Scientist: The target is an MJ0042 family finger-like domain-containing protein from Geodermatophilaceae, and the starting design is a 93-residue minibinder.

Target: MSDPTGEPDRRLDGNAAAGVLTEMMTLDPTTAMVTCAHCGNRSALGAHLVYADAPAMVVRCPGCMQVVMRCASDEGGRRLEMSGVLLLAAPPAG

Starting design: NHHHHAQQQELQQRLQDARNLRRAKRDLREIMREMGYSEAEVREEVRMARASALLALPMFGGGGGLKPSVDDLMAQLLRNTTRFLRRQLAAQQ

Predicted structure:
């Protein structure tokens, strides 16, 4: 993996982001539609902005840039929060 | 012994998740009723939260240390909706 001090490497590219999201999701990482609790934007999870800044991963709404999900460490291990999600839905069939 | 301890800890966690979910449902119903939503609309919101939780479970269960239950995920989602609705109501006042 690229060194974490480089500016382009701090911002996850699509391949690195897809790898992390795929492990946390089914093998179809762009299928879930997320409704943002802050602005109501409804867009695919794959369209969200992902920042990996170890030890945390932060997912931001593409409409308002506020955090919808956070994977953060605590004393008991990693914790996953969906504090900015109103709804997750499968995309329409087809 | 160790098996009984682990089973008891899991049961206690599930019982706590269920209590948290009941509280989240109660709080949601309270704000939705205050805003004029029908009982049918409250039931639909809860149904959608369950569907969302089921969809999210495999997304969040693959990492080390994460042990969400459906009840836990539902409680999170319902609390988010309650917070959202409370903000909307406050903005109208």
């Amino acid at each position: 993996m690229s060194d974490p001090t480089g500016e382009p490497d701090r911002r996850l590219d699509g391949n690195a982001a897809a790898g992390v999201l795929t492990e946390m999701m089914t093998l179809d990482p762009t299928t879930a539609m997320v409704t943002c609790a802050h602005c109501g934007n409804r867009s695919a999870l794959g369209a969200h902005l992902v920042y990996a800044d170890a030890p945390a991963m932060v997912v931001r709404c593409p409409g308002c840039m506020q955090v919808v999900m956070r994977c953060a460490s605590d004393e008991g291990g990693r914790r996953l929060e969906m504090s900015g999600v109103l709804l997750l839905a499968a995309p329409p069939a087809g | 012994n160790h098996h009984h301890h682990a089973q008891q800890q899991e049961l206690q966690q599930r019982l706590q998740d269920a209590r948290n979910l009941r509280r989240a449902k109660r709080d949601l119903r309270e704000i939705m009723r205050e805003m004029g939503y029908s009982e049918a609309e409250v039931r639909e919101e809860v149904r959608m939260a369950r569907a969302s939780a089921l969809l999210a479970l495999p997304m969040f269960g693959g990492g080390g240390g994460l042990k969400p239950s459906v009840d836990d995920l539902m409680a999170q989602l319902l609390r988010n909706t309650t917070r959202f609705l409370r903000r909307q109501l406050a903005a109208q006042q």

How does it sit?

Colleague: Its second and third helices and their connecting loop lie against the target's strands from Arg79 to Ala89. Binder Phe60, Leu73 and Leu77 gather around target Met82, while binder Ser52, Gln76, Asn80 and Arg87 hydrogen-bond to target backbone. Every structure and binding effect here is computed, not measured.

Scientist: The opening round is M59I, in helix 2, where methionine rests on target Met25. Is it an upgrade?

Colleague: Yes, a large predicted upgrade, making it the incumbent. Ile59 meets target Pro29 instead. A compact, branched side chain may fit this nonpolar spot better than flexible methionine.

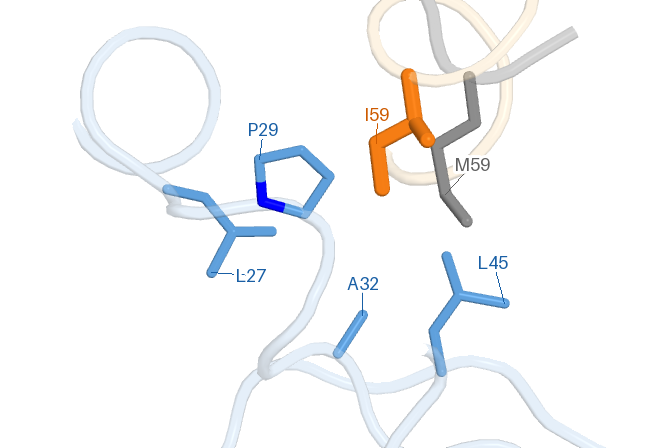
M59I near target Leu27, Pro29, Ala32 and Leu45, with the old side chain gray, the new orange and target residues blue. In every panel, a dashed line is a polar contact in that particular model; the discussion ignores those that don't recur across predictions.

Scientist: Does I59V, shortening that side chain against target Pro29, favour or disfavour binding?

Colleague: Neither, by prediction, so isoleucine stays. Valine only grazes target Glu23, Thr26 and Arg78, and nearby contacts shift. Compact branching may matter more than reaching Pro29.

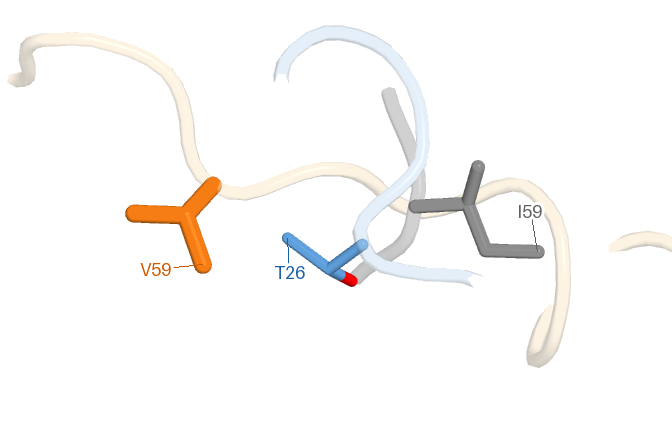
I59V beside target Thr26.

Scientist: R87P replaces a helix 3 arginine that hydrogen-bonds to target Ala37's backbone. Up, down or flat?

Colleague: Predicted binding goes far down, and no reliable pose emerges. Proline cannot donate that bond and probably distorts the helix too.

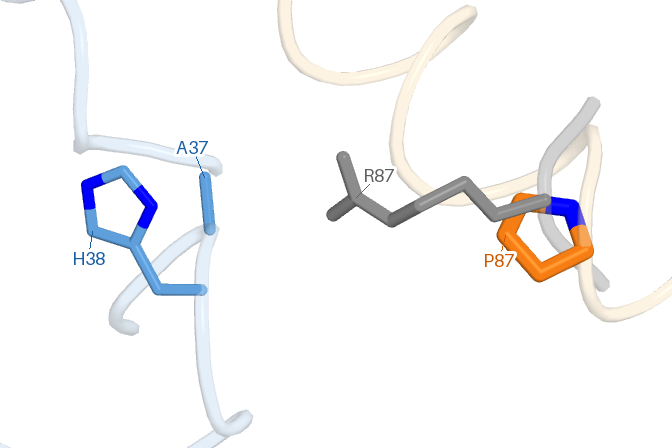
R87P overlaid on the earlier pose, with target Ala37 and His38.

Scientist: P58A and G62A come together in helix 2. The proline touches target Met24, and the glycine brushes target Arg78. Stronger or weaker?

Colleague: Predicted to be stronger, and both join the incumbent. Ala58 has no lasting contact and Ala62 still brushes Arg78, but binder Phe60 gains a backbone hydrogen bond to that arginine. Alanine suits helices better than proline or glycine, so the pair may steady this helix end. Neither can be credited alone.

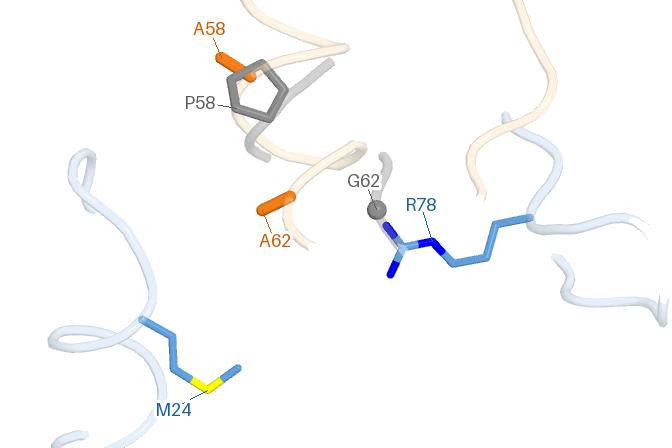
P58A and G62A with target Met24 and Arg78.

Scientist: Gln88, in the binder's third helix, has no stable target contact. What does Q88K do to the grip?

Colleague: The modelled grip is essentially unchanged, so glutamine stays. Lysine also stays clear of the target, which presumably leaves its charge little to act on.

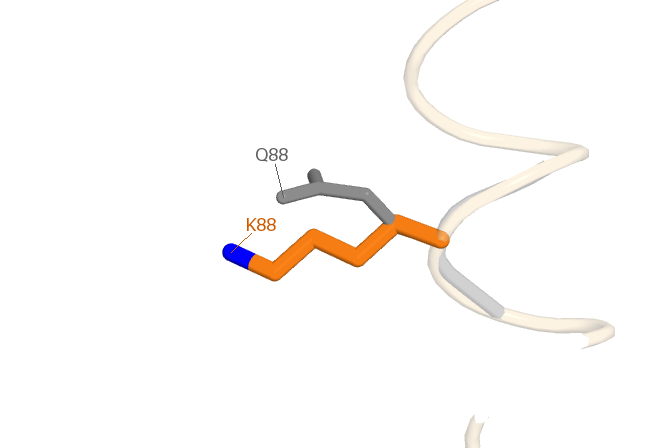
Q88K, with no target residue close enough to draw.

Scientist: Next is S52T with I59W. The serine touches target Leu88 and bonds to its backbone, and the isoleucine meets target Pro29. An upgrade?

Colleague: No, a predicted downgrade. Thr52 keeps the bond and adds target Leu87, while Trp59 touches target Pro29 and Leu88. The bulky ring may crowd the site despite its extra contact, though this round cannot separate the substitutions.

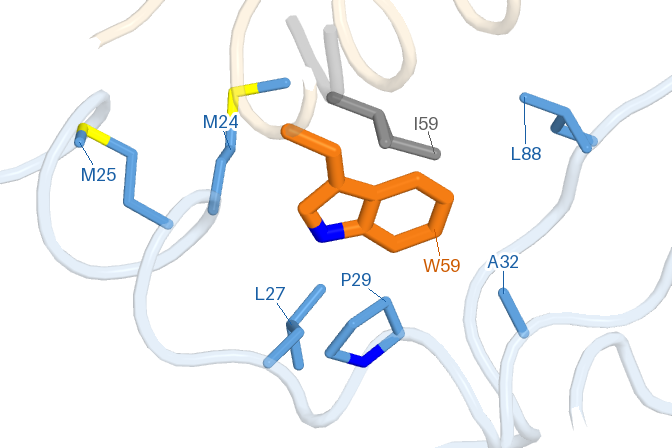
I59W among target Met24, Met25, Leu27, Pro29, Ala32 and Leu88.

Scientist: A56K and L66R replace a helix 2 alanine against target Met82 and a loop leucine against target Arg78. Does the pair favour binding?

Colleague: It strongly disfavours predicted binding, leaving no trustworthy pose. Lysine may force a long, charged chain into a tight hydrophobic space, and arginine could repel target Arg78 and Arg79. Either or both may be responsible.

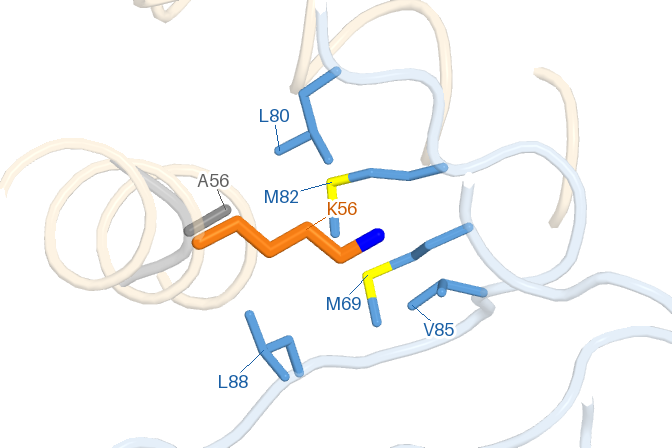
A56K overlaid on the earlier pose, with target Met69, Leu80, Met82, Val85 and Leu88.

Scientist: G65Y changes a loop glycine whose backbone bonds to that of target Arg78. Up, down or flat?

Colleague: Flat in the prediction, so glycine stays. Tyrosine keeps the bond, which needs no particular side chain, and its ring adds no contact.

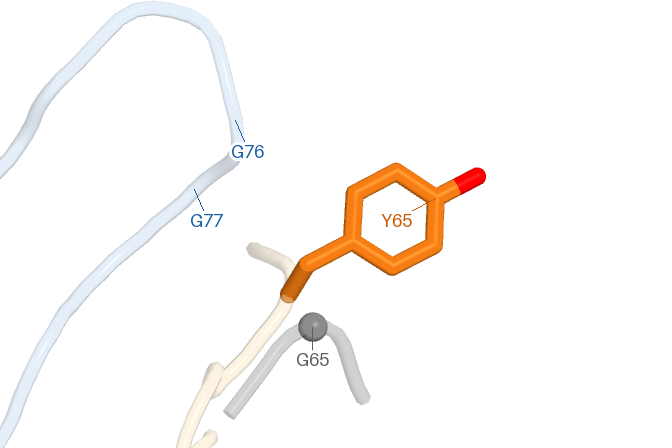
G65Y beside target Gly76 and Gly77.

Scientist: Now K67E with P68L, both in the loop. The lysine lies along target Gly76, Gly77 and Arg78, sharing a backbone bond with the last, and the proline touches target Leu80. Stronger or weaker?

Colleague: Neither; predicted binding stays about the same, and the incumbent stands. Leu68 still touches Leu80, but Glu67 only skims Gly76 and Arg78, and binder residues 60 and 67 lose their bonds to Arg78. The contacts don't explain why that costs so little.

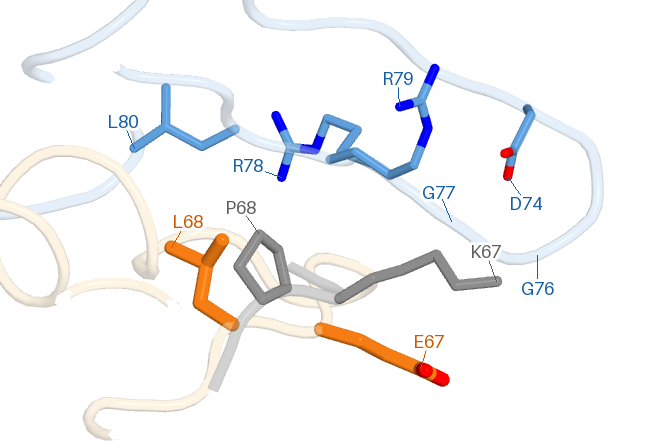
K67E and P68L with target Asp74, Gly76, Gly77, Arg78, Arg79 and Leu80.

Scientist: Gln76, in the binder's third helix, hydrogen-bonds to the backbone of target Leu80 and Met82. How does Q76F affect the grip?

Colleague: It greatly weakens the predicted grip. Phenylalanine lies against target Glu81, Met82 and Ser83 but makes neither bond. It likely covers polar backbone groups while leaving them without partners.

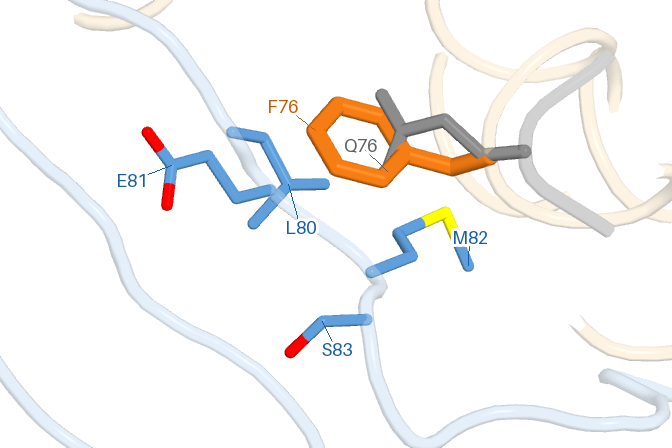
Q76F with target Leu80, Glu81, Met82 and Ser83.

Scientist: P68N replaces the loop proline resting on target Leu80. Is that an upgrade?

Colleague: Yes, a predicted upgrade, and the new incumbent. Asn68 touches target Arg79 and Leu80 and hydrogen-bonds to Leu80's backbone. Binder Gly64 also gains a backbone bond to target Arg78. The amide probably satisfies the strand's edge in a way the proline and leucine side chains cannot.

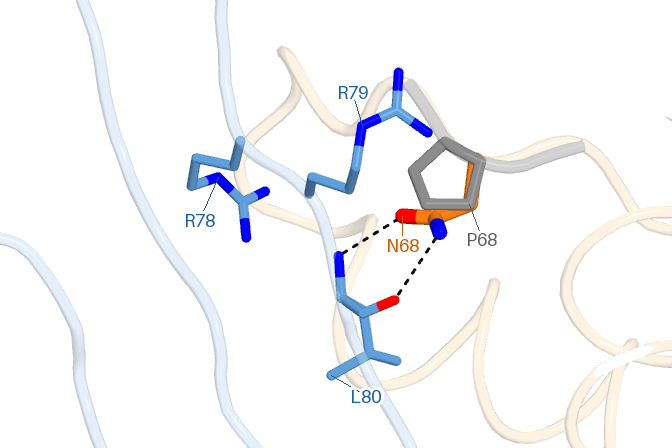
P68N with target Arg78, Arg79 and Leu80.

Scientist: Does G65N, at the glycine bonded to target Arg78's backbone, favour or disfavour binding?

Colleague: It is predicted to do neither, so glycine remains. Asparagine keeps the bond and touches target Gly77, and binder Lys67 gains a salt bridge to target Asp74. As with tyrosine, the backbone seems to be what counts here.

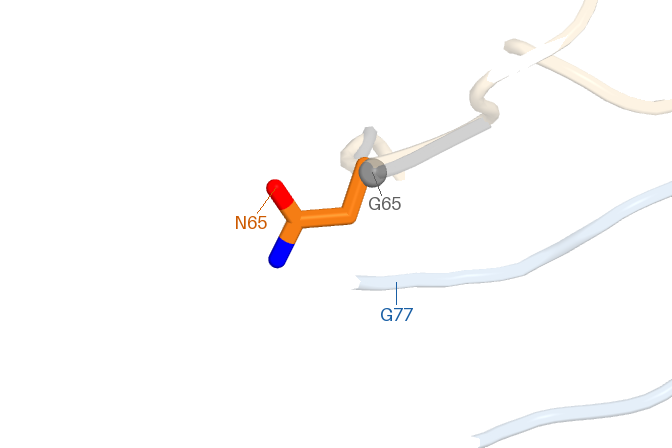
G65N beside target Gly77.

Scientist: R47Y comes with L66F. The helix 2 arginine has no regular target contact, and the loop leucine lies on target Arg78 and Arg79. Up, down or flat?

Colleague: Computed binding is flat, and neither is kept. Tyr47 stays off the target, while Phe66 touches target Arg78 and Leu80, apparently trading one nonpolar contact for another.

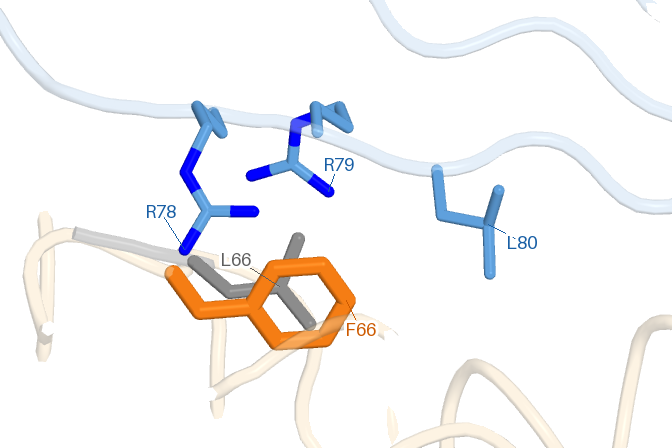
L66F with target Arg78, Arg79 and Leu80.

Scientist: Take F60M with N80T. The phenylalanine touches target Met69 and Leu80 and bonds through its backbone to target Arg78. The asparagine touches target Ser83 and bonds to the backbone of target Met82 and Val85. Stronger or weaker?

Colleague: Predicted to be about the same, so the incumbent holds. Met60 keeps Leu80 and the Arg78 bond but loses Met69, and Thr80 bonds to Ser83's backbone instead. Each retains its hydrophobic or polar role, which may be enough.

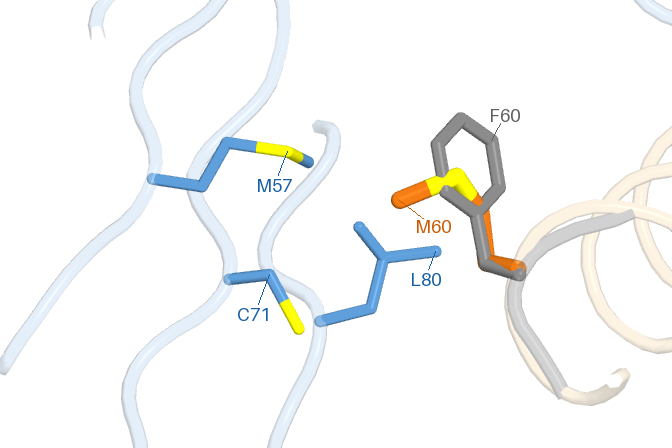
F60M with target Met57, Cys71 and Leu80.

Scientist: R43Q changes a helix 2 arginine with no persistent target contact. Does the grip change?

Colleague: The modelled grip barely moves, so arginine stays. Glutamine doesn't engage the target either.

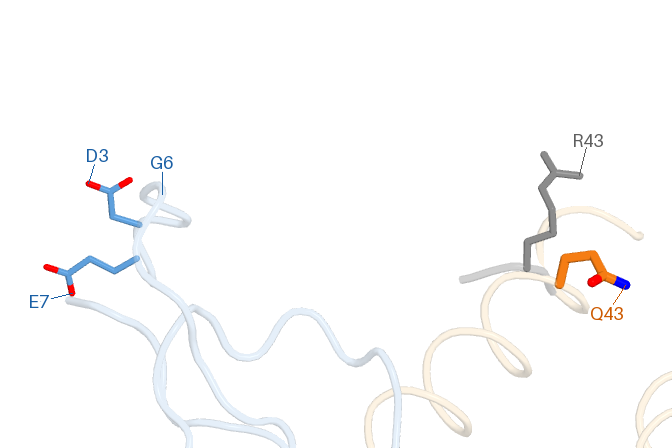
R43Q with target Asp3, Gly6 and Glu7.

Scientist: R43Y changes that same arginine, alongside S52T at the serine bonded to target Leu88. An upgrade?

Colleague: No, a predicted sideways move, and neither is kept. Tyr43 finds no steady partner, while Thr52 again keeps the bond and adds target Leu87. Threonine looks tolerated, which points to tryptophan as the likelier cause of the earlier pair's decline.

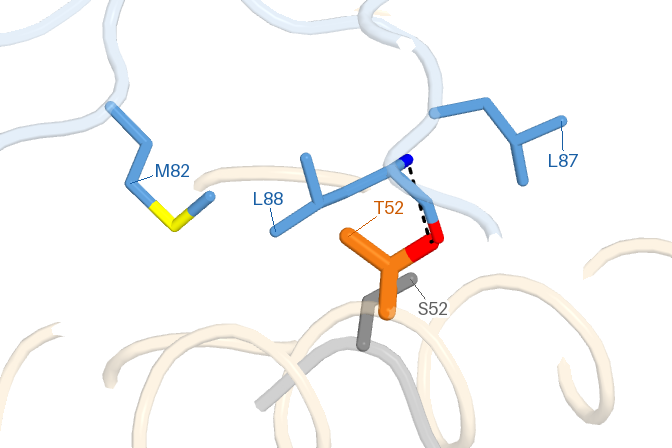
S52T with target Met82, Leu87 and Leu88.

Scientist: Which design comes out best?

Colleague: The one carrying P58A, M59I, G62A and P68N. Its predicted binding is far better than the starting design's, with a confidently modelled interface.

Final design: NHHHHAQQQELQQRLQDARNLRRAKRDLREIMREMGYSEAEVREEVRMARASALLALAIFGAGGGLKNSVDDLMAQLLRNTTRFLRRQLAAQQ

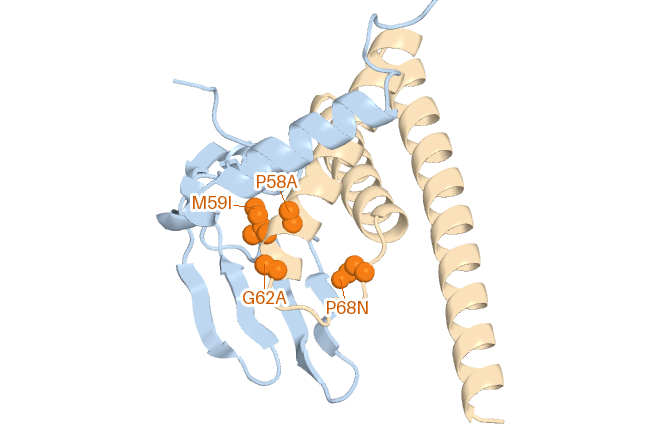
The final complex, target pale blue and binder pale orange, with side chains that differ from the start as orange spheres.

Scientist: What does this target want from a binder?

Colleague: The predictions favour hydrogen-bond partners for its exposed backbone. Binder Asn68 and Gln76 serve target Leu80 and Met82, and binder Arg87 reaches target Ala37 and His38. Small polar residues suit binder positions 52 and 80, while the loop holds target Arg78 largely through its own backbone.

They also favour well-sized hydrophobic side chains: isoleucine or valine at binder position 59, phenylalanine or methionine at 60, and the existing Ala56, Leu73 and Leu77 around target Met82 and Val85. Alanines at binder 58 and 62 help as a pair, whereas 43, 47, 65 and 88 seem permissive.

They argue against proline at binder position 87, an aromatic ring replacing the amide at 76, positive charges added together at 56 and 66, and probably tryptophan at 59.